# Reshaping a minibinder against a YdhG-like protein

The target was a YdhG-like domain-containing protein from Pseudooceanicola, possibly a single domain of it, with the sequence: MRSEATHIDDYLAELSAEQRDIVASLRHLVHAHLPQGWDETMNWGMISYDIPLEKSGKTYNGKPLMFAAIGAQKHHVGLYLCGLYCKADRKAAFEAAYTASGRKLDMGKSCLRIRHKDQIDPDSIAQALSAVTVEEFIEASRR

The starting binder was a 90-residue miniprotein: QELSKKELIKLALKMYKEFPGEVEDFLEDYKSLGESKEKLLSKMSPEKIGEIIYQVSQVNIAARKWLKRQGVKIEFKEKDGKEVFRFYLQ

Backbone model:
Amino acid sequence: MRSEATHIDDYLAELSAEQRDIVASLRHLVHAHLPQGWDETMNWGMISYDIPLEKSGKTYNGKPLMFAAIGAQKHHVGLYLCGLYCKADRKAAFEAAYTASGRKLDMGKSCLRIRHKDQIDPDSIAQALSAVTVEEFIEASRR
Amino acid sequence: QELSKKELIKLALKMYKEFPGEVEDFLEDYKSLGESKEKLLSKMSPEKIGEIIYQVSQVNIAARKWLKRQGVKIEFKEKDGKEVFRFYLQ
């Protein structure tokens, strides 16, 4: 069941201790490395990093573009790197760096899946977070 | 021309064919062992099916563009303090 929380603190209170710790670690990395141009909010059961409409202009559905997101699922926490998935060469570089760290890479079509905190490779995630700017993502959304 | 529940199920199944990983990610919490996607979706409310379609379109630009090409329009309305999705064919 998706969270109905409208405030991040309420969302965090719903999570298991392990999931909360993973989410906190990922939030720290997002704040440190995701290129500027977003607002952090709750968006349909996820912590979402949305590009304001003032910056992107009109969108297909009238909602801000989701640049990244963190969502706790039944068996993992998902880190959604929306910009990275639009840039095949940068996605491949991230995958190679993560694999070289020796940690398990569990990457779906839409997200990096984290089941345990020790699977987090901060350097590789920082690289992925910084790989695509807000401006690049807006341009990709228009094409 | 608001989509009925049956039409939303068809749309979600078409989206699953094009973007299976994304749709499965958002269905993971609802799965039963051995349950078909059609049977799983039929147990859901139209609002939950719409949430899945919306979420896939949010996390994947290609899925968003695909949805637009299907002639689908999404409108958001407030009902009882909550945001609800309405899906229309153009």

The site spanned several target loops and their neighboring strands and helices. Binder helix 2 lay against target M46, Y80, K109, S110 and R113, while helix 4 met target W44 and N61. Helix 5 reached target Y60, C86 and the stretch from F137 to R143, and the binder's strands ran beside the target loop carrying Y60, N61 and K63.

Every complex described here was modeled, and every binding outcome was predicted from those models rather than measured. Each design made a few swaps in the best binder so far, called the incumbent, and was compared with it.

## The binder's strands and the target's Y60 loop

Design 1 combined D29E and F76K, and predicted affinity fell. Binder D29 had only grazed the target, whereas the longer E29 hydrogen-bonded to the backbone of target M1 and K74. On strand 1, F76 had rested against target N61 and K63; the lysine lost N61 and put a positive charge near K63. Binder E22 also slipped away from target K109 and S110. These losses may have outweighed the new bonds, but neither swap could be blamed alone.

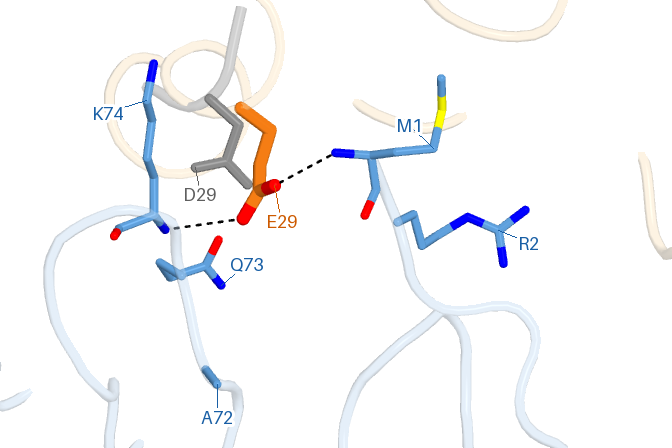
D29E near target M1, R2, Q73 and K74, with the old side chain in gray, the new one in orange and target residues in blue. Here and below, any dashes link polar atoms that lie close in one sampled model; the text follows the consensus of the predictions, so the two can differ.

With R64F, K68L and V72M, design 2 lowered predicted affinity. All three binder positions bordered target Y60. F64 leaned on its ring, which the arginine had hardly reached, L68 packed there as the lysine had, and M72 kept the backbone hydrogen bond to it. The contacts did not explain the decline.

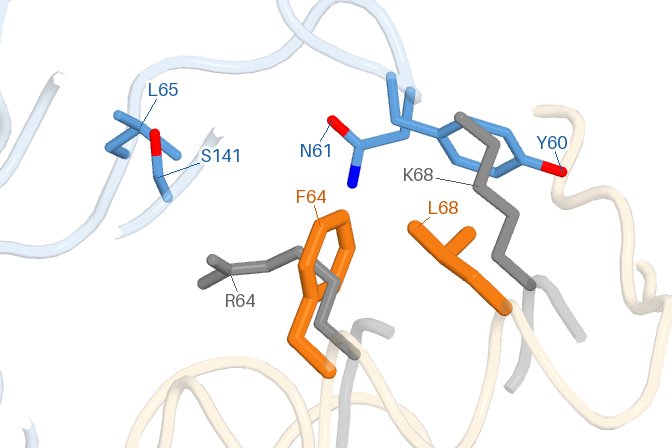
R64F and K68L beside target Y60, N61, L65 and S141.

Design 3 carried F76Q and F85W, and its predicted affinity dropped. Binder Q76 still met target K63 but no longer N61. On strand 2, F85 had lain against target W44, while the larger tryptophan met target K63 instead. Giving up a pairing of aromatic side chains may have been part of the cost.

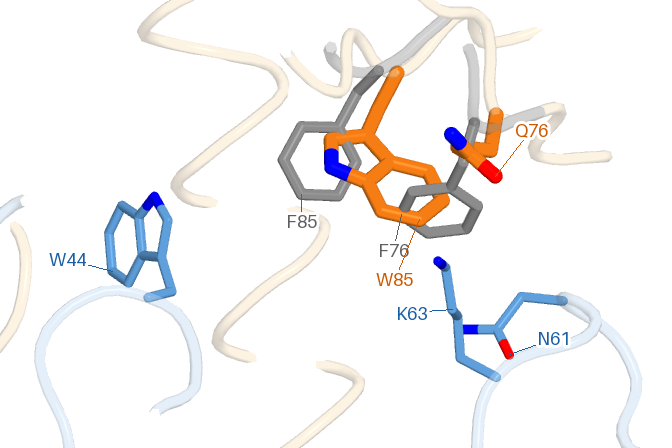
F76Q and F85W with target W44, N61 and K63.

E28R, Q55L and L67F made up design 4, for which predicted affinity fell. Binder position 28 remained at the fringe near target H76, and F67 touched target Y60 as the leucine had. The clearest chemical change was on helix 4. The amide of Q55 had hydrogen-bonded to the backbone of target W44, and leucine could offer only nonpolar contact with target R2 and W44. Burying a backbone group without its partner is generally costly and may have contributed here.

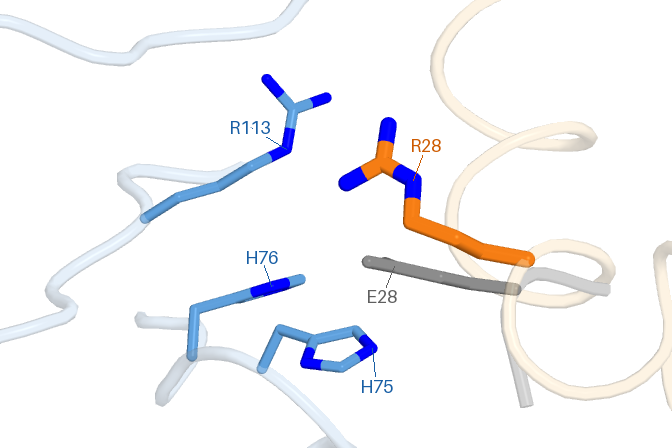
E28R near target H75, H76 and R113.

## Helices 4 and 5 and the target's C-terminal stretch

Design 5 introduced E22W, D25S and K65Y into the still unchanged starting binder, and predicted affinity declined. Binder D25 had formed a salt bridge with target R113 and a hydrogen bond with target S110, and the short, neutral serine kept neither. Binder Y65 stayed against target S141 but lost the lysine's bonds to the backbone of target A140 and R143. Binder W22 exchanged target K109 for Y85. The loss of polar contacts in separate parts of the site was a plausible cause.

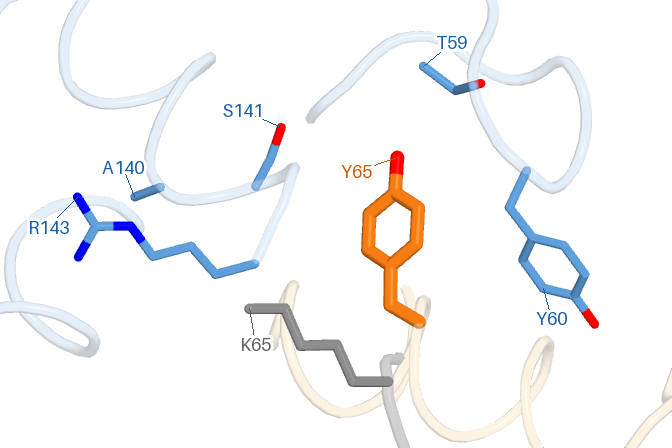
K65Y among target Y60, A140, S141 and R143.

In design 6, I61N and V72L left predicted affinity about level, and the incumbent stayed. Binder I61, on helix 5, had nestled against target C86, F137 and S141. Asparagine kept the C86 contact and hydrogen-bonded to the backbone of target A140. Binder L72 lost the backbone bond to target Y60, while binder Q58 gained a bond to the backbone of target P64. Gains and losses apparently balanced.

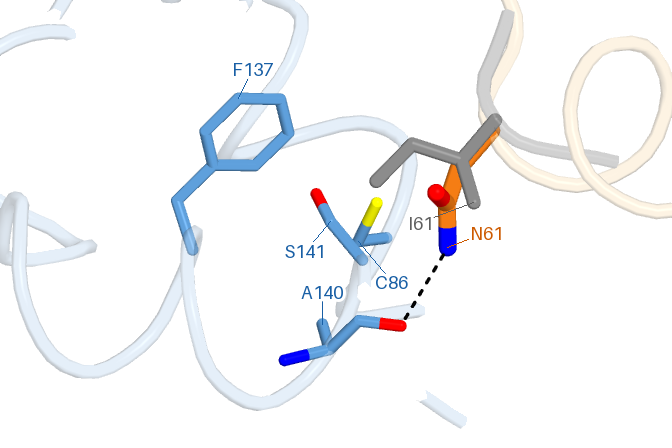
I61N with target C86, F137, A140 and S141.

Design 7 paired Q58F with K65V, and predicted affinity fell sharply. On helix 4, the phenylalanine replaced a hydrogen bond to target N61 with packing against target N43 and M66. On helix 5, valine lacked the reach and the amino group that had tied K65 to the backbone of target A140 and R143. A bulky ring in a partly polar spot, the lost lysine, or the two together could have accounted for the fall.

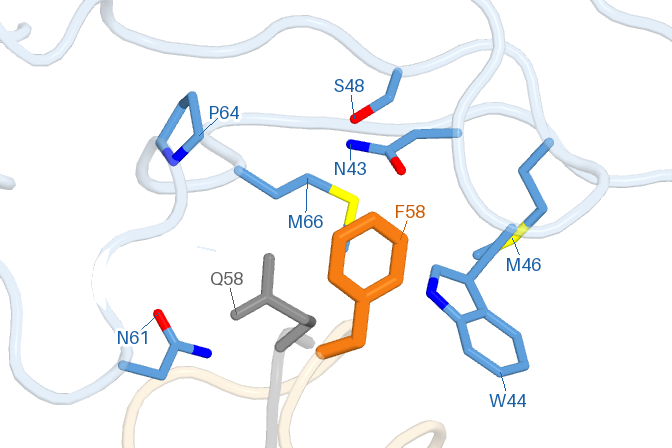
Q58F amid target N43, W44, N61, P64 and M66.

The swaps in design 8 were E28Q, I61W and F76H, and predicted affinity went down. Binder W61 kept the isoleucine's partners and added target Y85 and A140, but nearby binder K65 lost its bond to the A140 backbone. Binder H76 gave up target N61, and binder Q28 remained peripheral. The indole may have crowded its neighbor, a reminder that touching more of a target need not mean fitting it better.

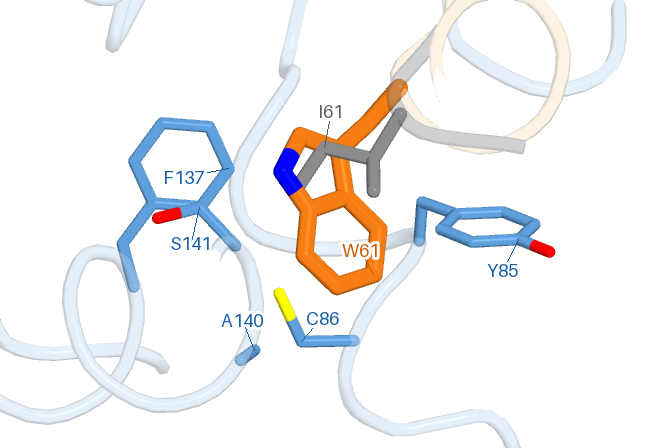
I61W with target Y85, C86, F137, A140 and S141.

Design 9, with Y54W and E83K, showed a fall in predicted affinity. Binder Y54 had contacted target W44, and the tryptophan extended to target N61 and K63 as well, while binder F76 lost its contact with N61. Reversing the charge at position 83 on strand 2 removed a salt bridge to target K63. Either the larger ring or a lysine near that positive patch could have been unfavorable.

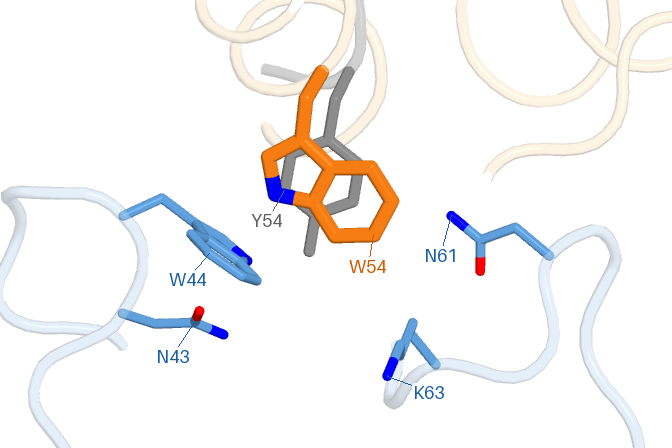
Y54W beside target N43, W44, N61 and K63.

Design 10 brought I61L and R64Q, and predicted affinity rose. Leucine, the same size as isoleucine but branched farther from the backbone, kept target C86, F137 and S141 and added A140. Binder Q64 settled against target Y60, which the arginine had only brushed, and binder Q58 gained a bond to the backbone of target P64. Helix 5 probably sat more snugly without added bulk. Both swaps were carried forward in the new incumbent.

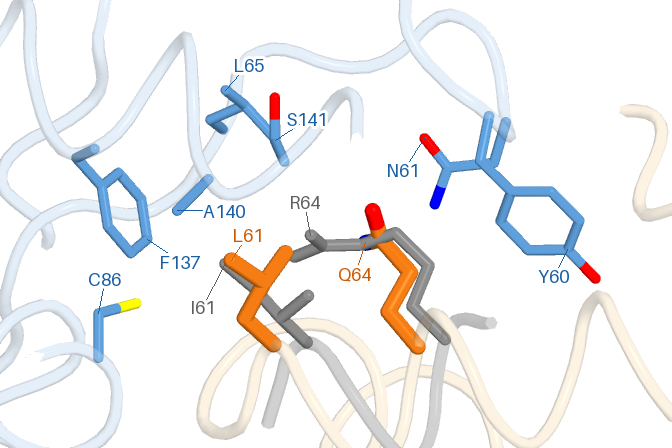
I61L and R64Q among target Y60, C86, F137, A140 and S141.

## The surface around target W44, M66 and Y80

Design 11 tested Q58T and E83Q; predicted affinity was essentially unchanged, and neither was kept. Threonine preserved the contact of binder Q58 with target M66 but lost its hydrogen bonds to target N61 and the P64 backbone. Binder Q83 traded the salt bridge with target K63 for contact with target W44. Those polar links therefore seemed dispensable, or at least replaceable.

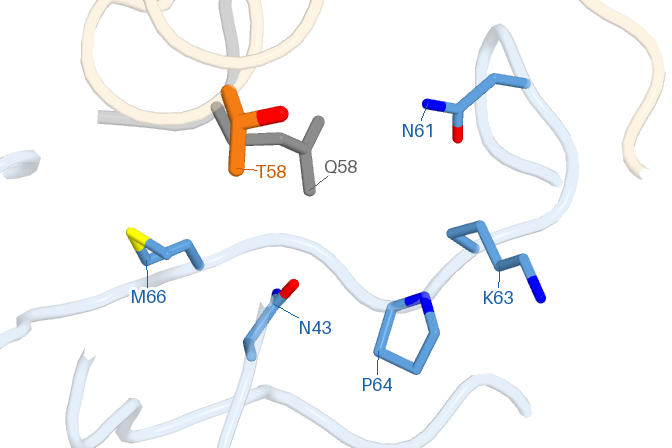
Q58T near target N61, K63, P64 and M66.

G21A, Y54A and E83W together raised predicted affinity in design 12. On helix 2, G21 had scarcely met target R113, but A21 made a backbone hydrogen bond to it, and binder F19 and E22 gained contacts with target K109. Binder A54 still touched target W44 despite its small size, while W83 lost the salt bridge and found no lasting target partner. Alanine favors a helix more than glycine does and may have steadied helix 2, though no swap was isolated. This design became the incumbent.

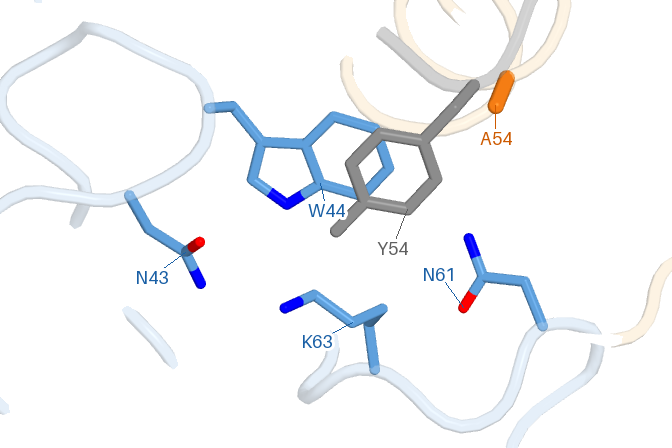
Y54A beside target N43, W44, N61 and K63.

Design 13 combined V59Y and L67I, and predicted affinity dropped steeply. Binder V59 had fitted against target M66 and Y80, with a backbone hydrogen bond to target S110. Tyrosine reached on to target M46 and W44, bonding to the latter's backbone, but the S110 bond disappeared. Binder E22 also lost bonds to target S110 and C111, and binder I67 let go of target Y60. The large ring may have pushed the binder away from the target's S110 loop.

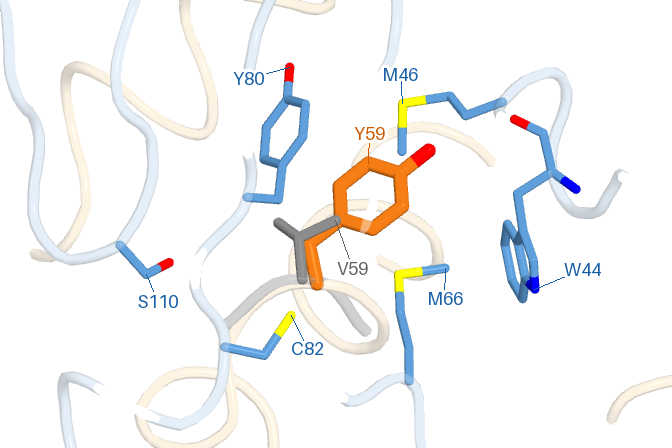
V59Y among target W44, M46, M66, Y80 and S110.

For design 14, D25M and F26L produced a large fall in predicted affinity. In the incumbent, D25 hydrogen-bonded to target H76 and Y80 and paired with the charge of target R113. Methionine lay against target H76, Y80 and C111 with none of those polar links. Binder L26 lost the phenylalanine's hold on target M46 and Y80, and the salt bridge from binder E24 to target R113 also went. Helix 2 appeared to depend on the carboxylate, the ring or both.

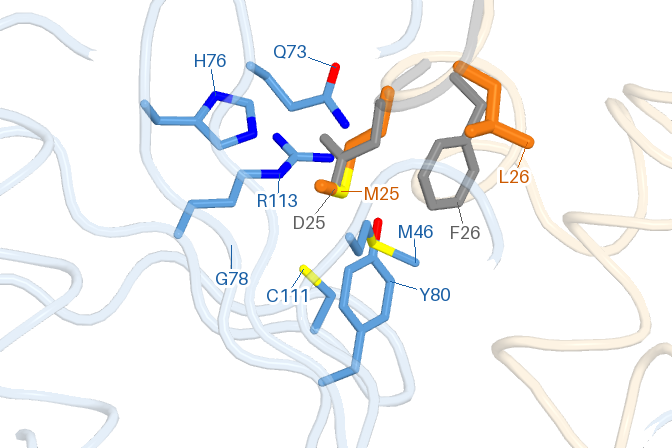
D25M and F26L with target M46, H76, Y80, C111 and R113.

## The target's K109 loop and the rim of the site

Design 15 carried E28D and N60S, and predicted affinity rose. Both swaps shortened a side chain. Binder position 28 stayed only loosely near target K74. In the loop between helices 4 and 5, binder N60 had pressed on target S110, whereas serine merely skimmed target K109 and S110, and binder E22 lost a hydrogen bond to S110. The contacts offered no clear reason for the gain, but both swaps passed into the incumbent.

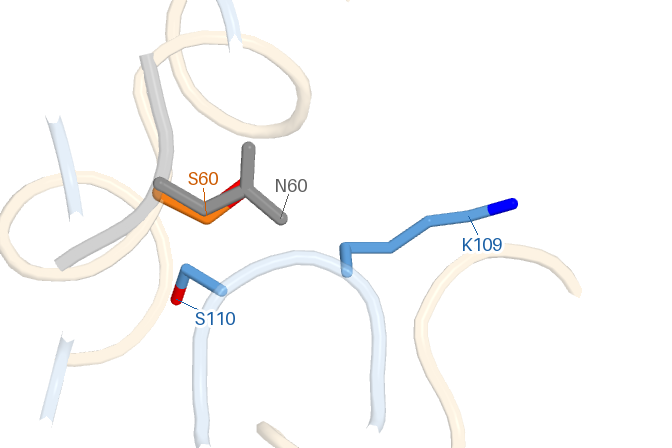
N60S next to target K109 and S110.

With E22V, A54L and L61A in design 16, predicted affinity fell a long way. Binder E22 had lain along target G108 to C111, hydrogen-bonding to the backbone of K109, S110 and C111. Valine kept some packing but could not make those bonds, and binder A21 and E24 lost their links to target R113. Binder A61 withdrew from target Y85, F137, A140 and S141, while binder L54 still met target W44. Two separate patches were thus disturbed, and either could have mattered.

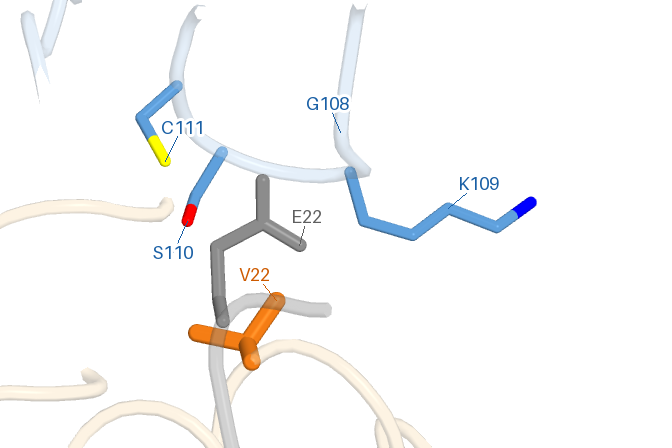
E22V against target G108, K109, S110 and C111.

Design 17 joined S42E to F76K, and predicted affinity held roughly steady, leaving the incumbent in place. Position 42, on binder helix 3, made no consistent target contact with either side chain. Binder K76 kept the contact with target K63 and added packing and a hydrogen bond at the backbone of target G62. The same swap had accompanied a fall in design 1, so its effect may have depended on context, or D29E may have caused that earlier loss.

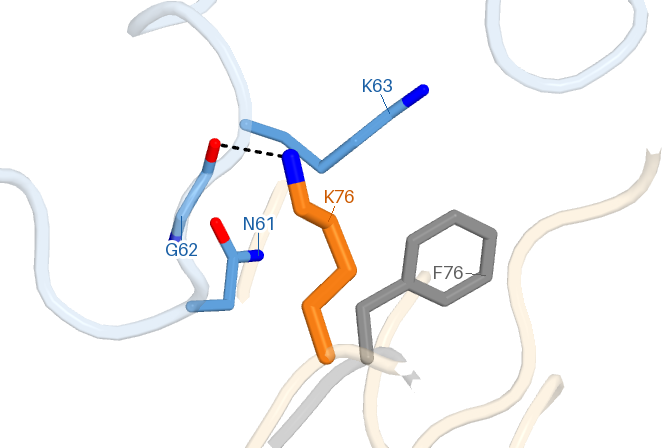
F76K beside target N61, G62 and K63.

Design 18 paired E22V with A62K, and predicted affinity fell sharply. Binder V22 retained only contact with target S110, losing the glutamate's bonds to the loop backbone. Binder F19 again left target K109, and binder E24 parted from target R113. On helix 5, A62 had sat against target Y85, which the lysine hardly met. Two large falls with different companion swaps pointed to E22V as a likely cause, although it was never tested alone.

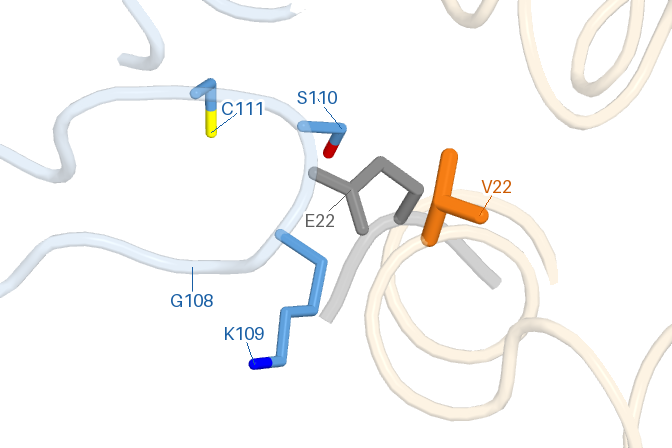
E22V with the target loop residues G108, K109, S110 and C111.

## The interface as a whole

The best binder overall was design 15: QELSKKELIKLALKMYKEFPAEVEDFLDDYKSLGESKEKLLSKMSPEKIGEIIAQVSQVSLAAQKWLKRQGVKIEFKEKDGKWVFRFYLQ

It carried G21A, E28D, Y54A, N60S, I61L, R64Q and E83W, and its predicted affinity had risen far above that of the starting binder, with a confidently modeled interface.

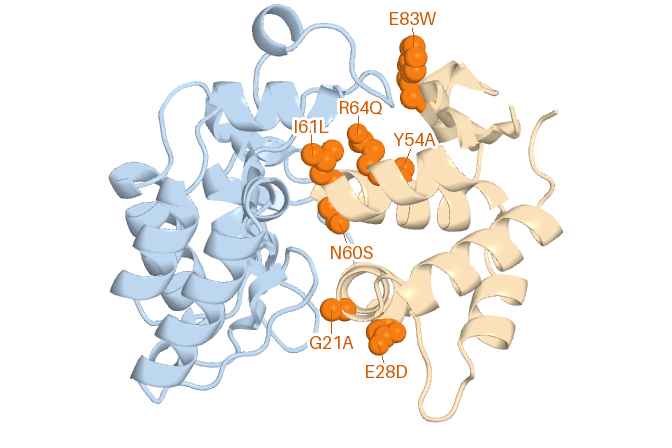
The whole final complex, with the target in pale blue, the binder in pale orange and the side chains that differ from the start as orange spheres.

Because swaps always came in groups, the preferences at single positions remained inferences. The predictions most clearly favored an acidic face on binder helix 2, with E22 accepting hydrogen bonds from the target backbone at K109 to C111, and E24 and D25 pairing with target R113. Beside them, binder F26 covered target M46 and Y80, and alanine suited position 21.

On binder helices 4 and 5, the predictions favored modest bulk: alanine at 54 against target W44, valine at 59 against target M66 and Y80, and leucine at 61 against target Y85 and F137. They also favored polar side chains able to reach the target's backbone, namely binder Q55 at target W44 and binder K65 at target A140 and R143. Binder Q64, L67, K68, V72 and I74 surrounded target Y60, and binder F85 supplied a ring against target W44. Binder positions 58, 76 and 83 tolerated some substitutions.

The changes to avoid, according to these models, were large aromatics at binder positions 58, 59 and 61, and side chains that gave up the polar bonds at 22, 25, 55 and 65. Predicted affinity for this target was highest when those bonds were preserved and the hydrophobic residues between them stayed compact.